Target, a DUF4440 domain-containing protein from Bacteroidota: MNENLKNEIRNALDKWLQAFNNNDLDALMDLYDPEINYANSNKPIEVGITTVKEGFAQSFAIKPQVTFKEEQVIATTDLGFIAGQFRVSGTDPKDGNAVGEAGRVVAIFRKNTEDQWKLVFDMDNRPPDVTI

Starting minibinder, 66 residues: SKLERFVKLILKLLKGKSKQIIQAVQIIDSIVDSDEIAMLAMYFIAKYSGVLSDEELEELQEIINE

Folding the sequences together gives this model.
């Protein structure tokens, strides 16, 4: 039972990774709760899907690809928590040079009234102990 | 510190109610380097778990808003 719920959260994150790696902004935003709390490193927390959408639209200029290494997953019937390391890589369109960064993410998912997993909290930071 | 007081209170409130949410709180405490972001993440996971009363959630929010 609990392992099945953990796999639901893993699948929800995998849908996010697929949407991001396809650089598909509409598919990516479909995975967010409209009142998402987004905590990018070194910035004030942002609330709401409009600001988050603008940020990802700018990020897609480098045609990014992300990889993820799971560290923790905790799930209940309608609440999911997943944390792990990520590496984003892309290409600067001005000169063709590789760009990238790595960090840690915490994502919290909640089931909506249509039984769909939506992101309600999304945090990332750049700690020195990341190895991915 | 404000975070230390928040963590002590939320773990006290969660005691006997959900081992899974306690575990999530402890993981957030260990890996999130901003006190304000950590408290907010802990608050939301506890809130959405449904195991705390409105009064208990208000106690937590008061610390966040100090």
């Amino acid at each position: 039972m609990n392992e099945n719920l953990k796999n639901e959260i893993r699948n929800a994150l995998d849908k996010w990774l697929q949407a991001f790696n396809n650089n598909d902004l509409d598919a990516l935003m479909d995975l967010y709760d409209p009142e998402i709390n987004y905590a990018n490193s070194n910035k004030p927390i942002e609330v709401g899907i409009t600001t988050v959408k603008e940020g990802f639209a700018q990020s897609f200029a480098i045609k990014p690809q992300v990889t993820f290494k799971e560290e923790q997953v905790i799930a209940t019937t309608d609440l999911g928590f997943i944390a792990g390391q990520f590496r984003v890589s892309g290409t600067d369109p001005k000169d063709g040079n590789a760009v990238g960064e790595a960090g840690r993410v915490v994502a919290i998912f909640r089931k909506n009234t249509e039984d769909q997993w939506k992101l309600v909290f999304d945090m990332d930071n750049r700690p020195p102990d990341v190895t991915i | 510190s404000k975070l230390e007081r928040f963590v002590k209170l939320i773990l006290k409130l969660l005691k006997g109610k959900s081992k899974q949410i306690i575990q999530a709180v402890q993981i957030i405490d260990s890996i999130v380097d901003s006190d304000e972001i950590a408290m907010l993440a802990m608050y939301f996971i506890a809130k959405y778990s449904g195991v705390l009363s409105d009064e208990e959630l208000e106690e937590l929010q008061e610390i966040i808003n100090e």

The site lay mostly on the target's strands, where hydrophobic I74, L79, F81, V106, I108, F121 and M123 were accompanied by polar N37, Q72, R110 and N125. The binder met it with helix 2, helix 3 and the loop between them. All structures and effects here came from computational prediction, not measurement, and real binding may differ. Each variant was compared with its parent, the best design up to that point.

A41T+I45V yielded a binder predicted to grip the target about as firmly as the starting design. Both positions sat in helix 3. T41 kept alanine's contact with target F121, while the shorter V45 held target I108 but let go of L79 and F81. Binder L40 also lost the target's I45. These losses were apparently tolerable, but the pair was not kept.

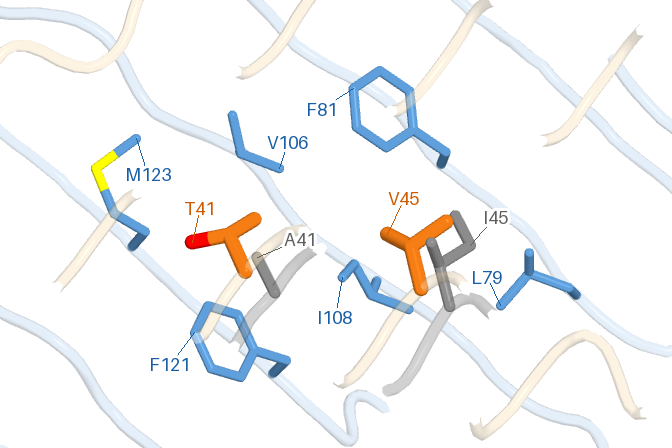
A41T+I45V near target L79, F81, I108 and F121, with old side chains gray, new ones orange and target residues blue. Throughout, dashed lines are the polar contacts of just the one model drawn; the discussion ignores those that don't recur across predictions.

Judged against the parent, the I45S variant's predicted hold was far looser. Binder I45 had rested against target L79, F81 and I108, and with serine the binder could not be placed reliably. A small hydroxyl side chain covers such a greasy patch poorly, which this parent seemed unable to absorb.

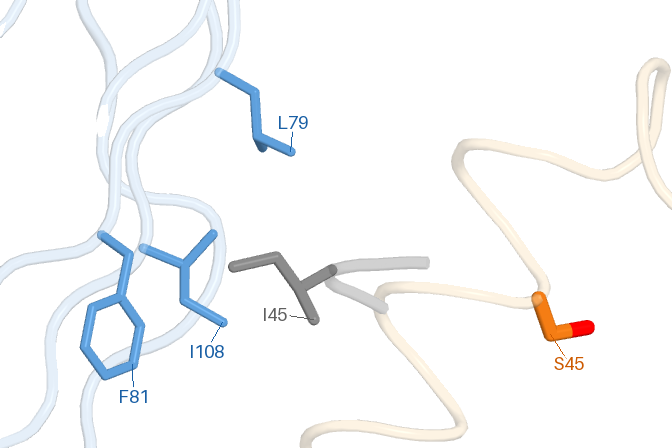
I45S laid onto the parent's pose, with target L79, F81 and I108.

For D33E+F44A, computed affinity was roughly flat. In the binder's loop, D33 had hydrogen-bonded to target N125, whereas E33 lay near the like-charged target D78. In helix 3, F44 had contacted target N37 and F121, whereas A44 only grazed F81 and V106. The binder sat differently, and the contacts did not explain the tie. The parent stayed.

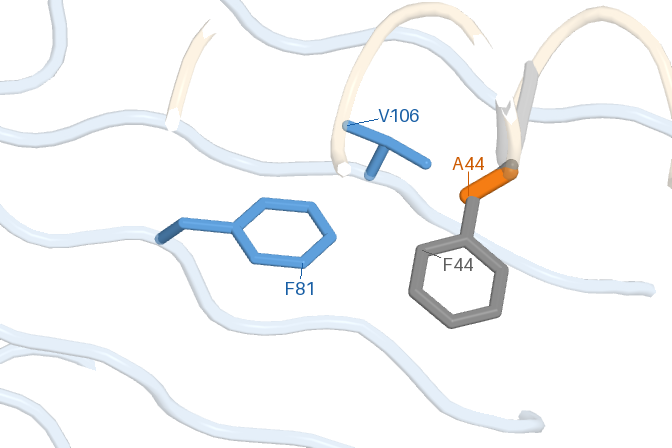
F44A with target F81 and V106, the parent laid onto the new pose.

Given S49V, the binder was expected to bind worse. S49, in helix 3, had only brushed target L79, and V49 brushed N125 instead in a different binding arrangement. Branched valine may have disturbed how the helix sat, though such faint contacts left the cause unclear.

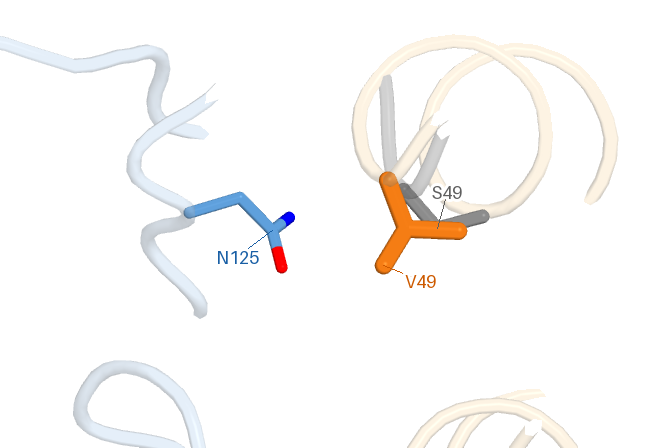
S49V with target N125, the parent overlaid on the new pose.

Where F44M was made, predicted affinity climbed, and this variant became the parent. Methionine kept the ring's contacts with target N37 and F121 and added V120. Nearby, binder I37 gained target F121 and binder L40 gained target N37, although binder D33 lost its hydrogen bond and binder I45 lost target I108. A flexible hydrophobic chain probably let helix 3 settle better than a rigid ring did.

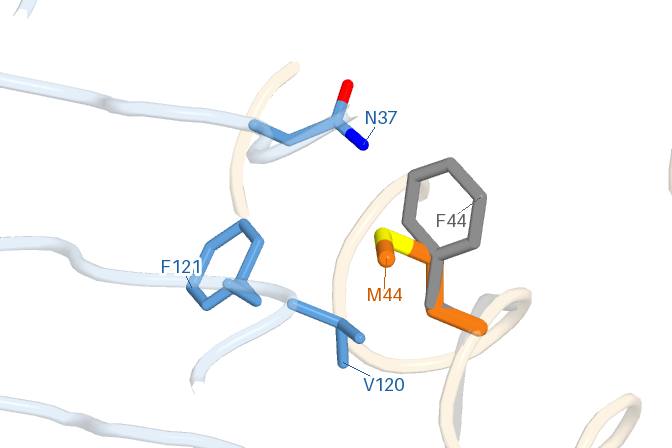
F44M with target N37, V120 and F121.

A24I+S30R produced a binder modelled to grip more firmly than the parent, and both helix 2 substitutions were carried forward. A24 had reached only target F81, while I24 spanned I74 and F81. S30 had no steady partner, and R30 just reached target Q72. Binder I45 traded target F81 for I108, and binder D33 came against target N125. Fuller hydrophobic coverage was a plausible benefit, but neither substitution was tested alone.

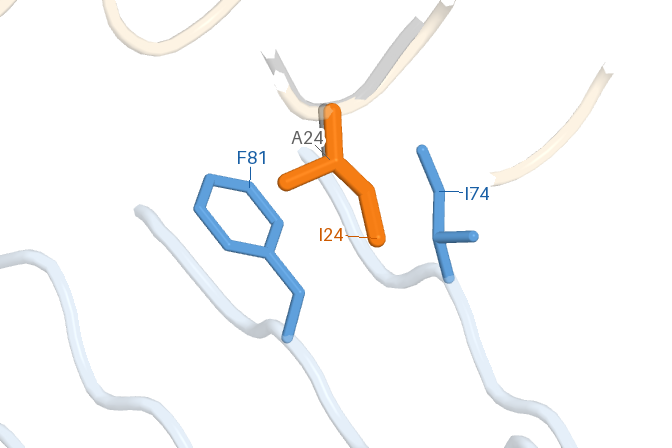
A24I with target I74 and F81.

Against this new parent, the I45S variant's computed hold was far looser. Isoleucine had covered target L79 and I108, whereas serine ended up against target M123 with the binder repositioned. The hydrophobic side chain apparently still helped keep helix 3 in place in this background.

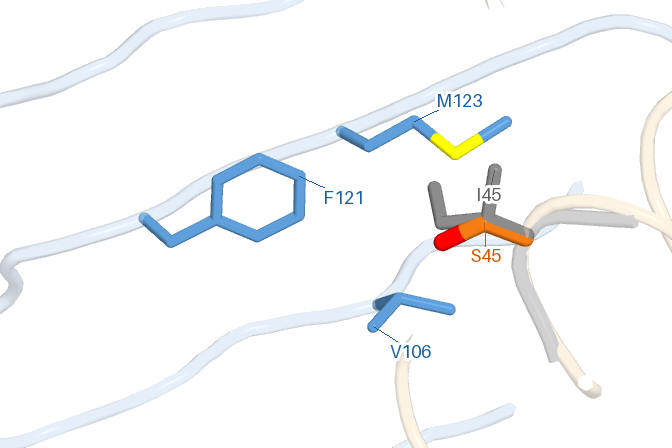
I45S with target V106, F121 and M123, the parent laid onto the new pose.

With A41Y, predicted affinity went sharply down. The binder's alanine had nestled against target F121, and tyrosine left no trustworthy binding arrangement. Since threonine had been tolerated here, the likely problem was too little room under helix 3 for an aromatic ring.

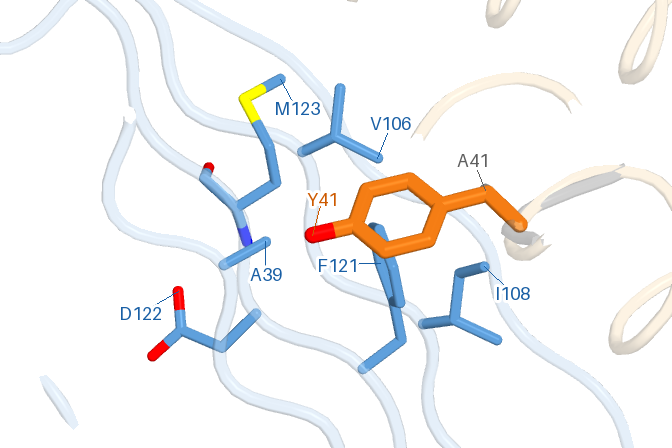
A41Y laid onto the parent's pose, among target residues including V106, I108, F121 and M123.

A binder carrying Q23A was expected to bind far worse. Glutamine and alanine at this helix 2 position both made only glancing contact with target I74, and binder Q20 gained target T76. The contacts did not account for so large a drop.

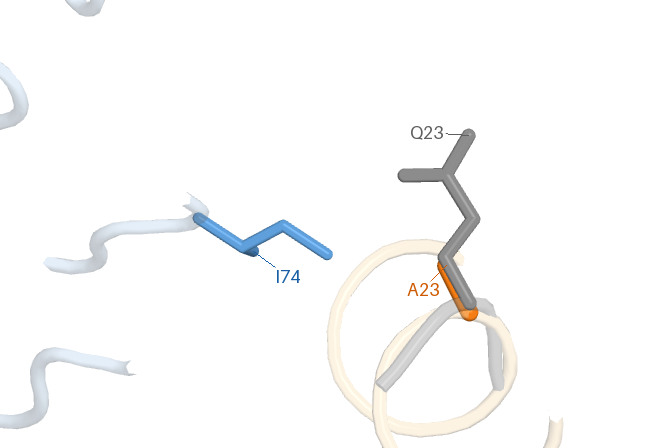
Q23A with target I74.

Where I37Y was introduced, modelled affinity fell steeply. I37, in helix 3, had lain against target A39, F121 and M123. Tyrosine lost F121 but added target N40, S41 and I45, along with hydrogen bonds to the backbone of target N40 and K43. The extra contacts may not have repaid the cost of fitting a bulky ring and stripping water from polar groups.

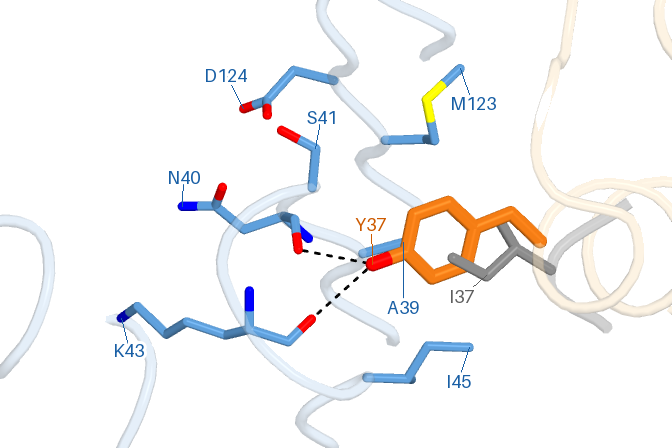
I37Y with target A39, N40, S41, K43, I45 and M123.

I28Y+V32W gave a binder predicted to grip far less firmly. I28 in helix 2 had met target F81, and V32 in the loop had met target M123. With both enlarged, no dependable placement emerged. Crowding was a likely cause, though either ring or both could have been responsible.

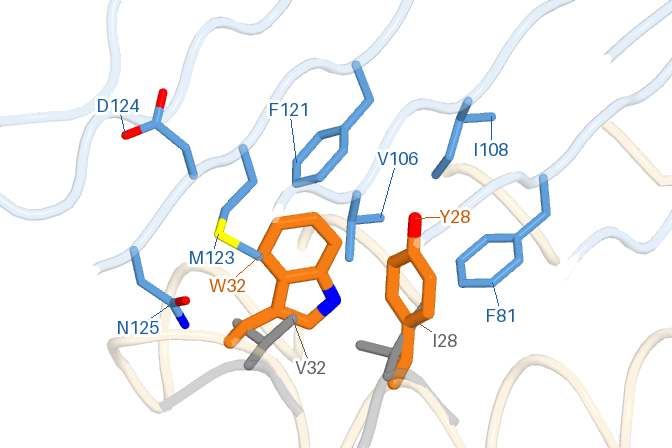
I28Y+V32W laid onto the parent's pose, near target F81, V106, M123 and N125.

Relative to the parent, the D33Y+A41D variant's predicted hold was much looser. The binder shifted, its residue 33 moving from target N125 to P127 and P128, and its residue 41 from target F121 to V106 and M123. Helix 2 contacts were rearranged too, with Q20 losing its hydrogen bond to the backbone of target A75. Placing aspartate's charge against hydrophobic residues was probably costly, but the tyrosine may have contributed.

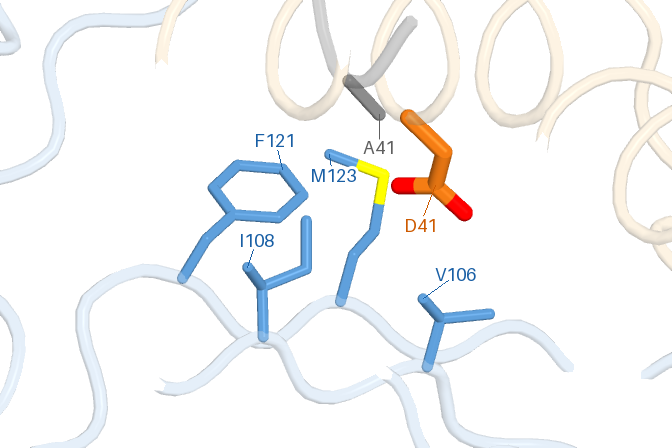
A41D with target V106, I108, F121 and M123.

For I27S, computed affinity went up, making this variant the parent. Isoleucine in helix 2 had leaned on target Q72 and F81. Serine kept F81 and hydrogen-bonded to Q72, as binder R30 now did too. A small polar residue seemed to suit the glutamine's amide and may have given the arginine room. Elsewhere, binder M44 exchanged target N37 for I108, and binder Q20 gained target T76 while losing its bond to A75.

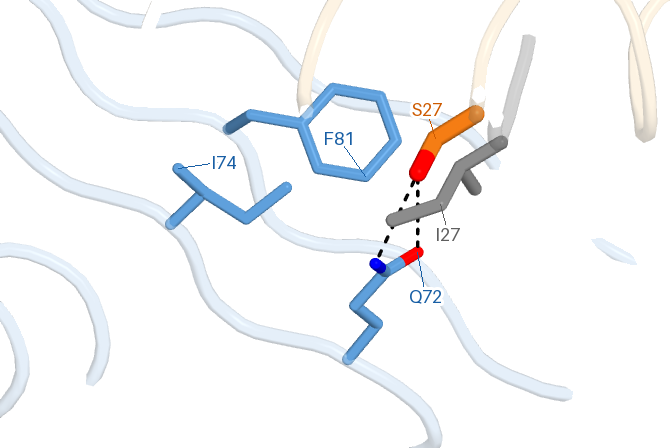
I27S with target Q72, I74 and F81.

Given Y48T, the binder was expected to bind far worse. Tyrosine in helix 3 had stretched across target L79, R110 and V120. Threonine kept the first two but lost V120, and binder Q23 lost its contact with target I74. The ring's reach and broad face probably mattered here.

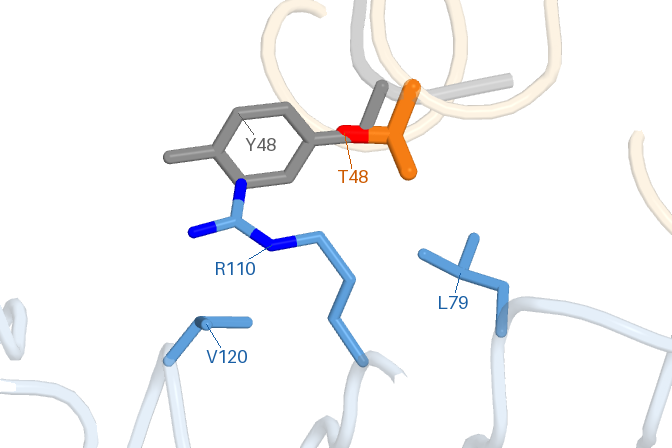
Y48T with target L79, R110 and V120.

Where R30D was made, predicted affinity dropped heavily. The helix 2 arginine had hydrogen-bonded to target Q72, while aspartate found no lasting partner. Being shorter and oppositely charged, it presumably could not stand in for a long hydrogen-bond donor.

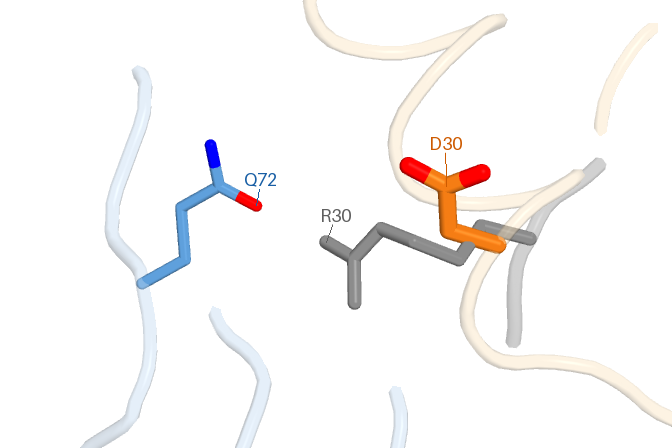
R30D with target Q72.

I24Q yielded a binder modelled to grip far less firmly. I24 had covered target I74 and F81, whereas glutamine lay against target A39 and I45 with the binder docked differently. A polar amide probably suited the original hydrophobic patch too poorly to hold helix 2 there.

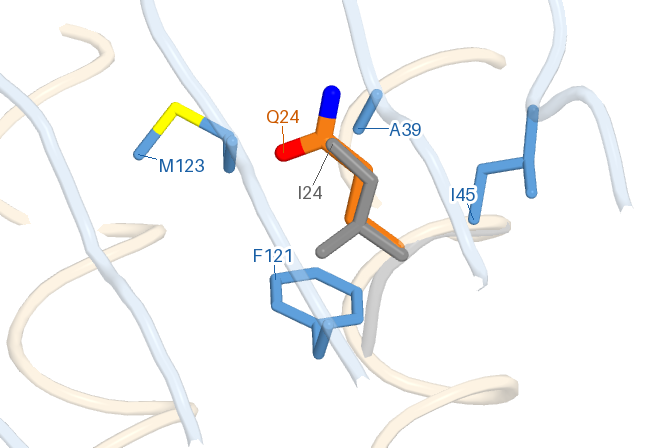
I24Q with target A39, I45, F121 and M123, the parent laid onto the new pose.

Judged against the parent, the Q26R+I45S variant's predicted hold was about the same, and it was not kept. Binder position 26, in helix 2, made no steady target contact before or after. S45 only skimmed target L79 and I108, where isoleucine had sat snugly. Binder M44 moved from target I108 to N37, and binder Y48 lost target L79. The contacts did not explain why serine was now tolerated. Either Q26R or the inherited I27S might have compensated.

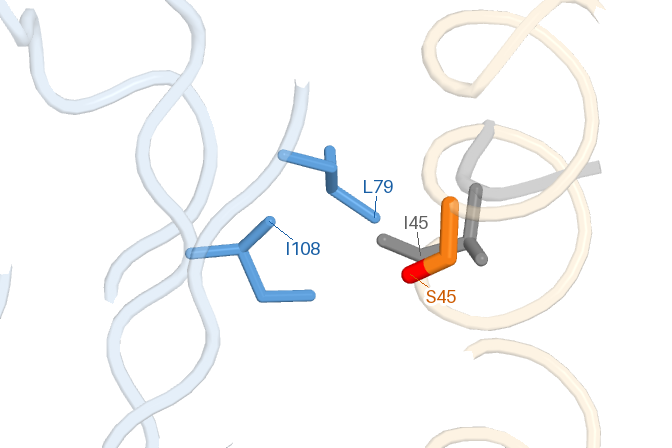
I45S with target L79 and I108.

The best design carried A24I+I27S+S30R+F44M and was predicted to bind far better than the start, with a confidently modelled interface.

Its sequence: SKLERFVKLILKLLKGKSKQIIQIVQSIDRIVDSDEIAMLAMYMIAKYSGVLSDEELEELQEIINE

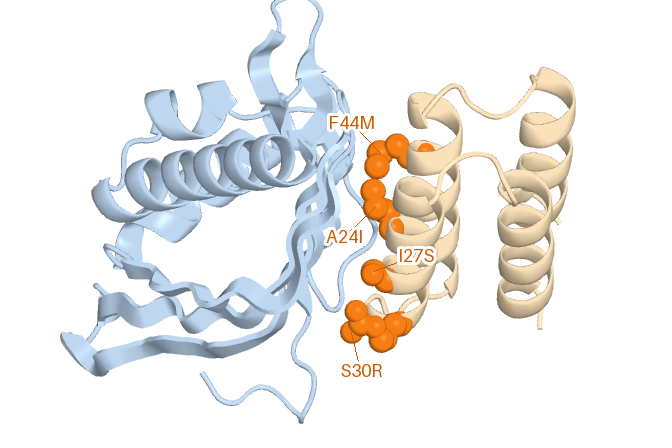
The final complex, with the target pale blue, the binder pale orange and side chains that differ from the start as orange spheres.

Overall, the predictions favored closely fitted hydrophobic side chains over the target's strands, with polar partners for its Q72. On binder helix 2, that meant isoleucine at 24 over target I74 and F81, a small serine at 27 and a long arginine at 30 bonding to Q72, and glutamine at 23 for reasons that remained unclear. Binder Q20, I31 and V32 supplied further contacts. On helix 3, they favored isoleucine at 37, a small residue at 41 and flexible methionine at 44 around target F121, plus tyrosine at 48 reaching target V120. A hydrophobic residue at binder 45 was the safer choice, although serine was tolerated in one background. They disfavored tyrosine at binder 37 or 41, paired aromatics at 28 and 32, glutamine at 24, aspartate at 30, threonine at 48, valine at 49, and aspartate at 41 alongside tyrosine at 33.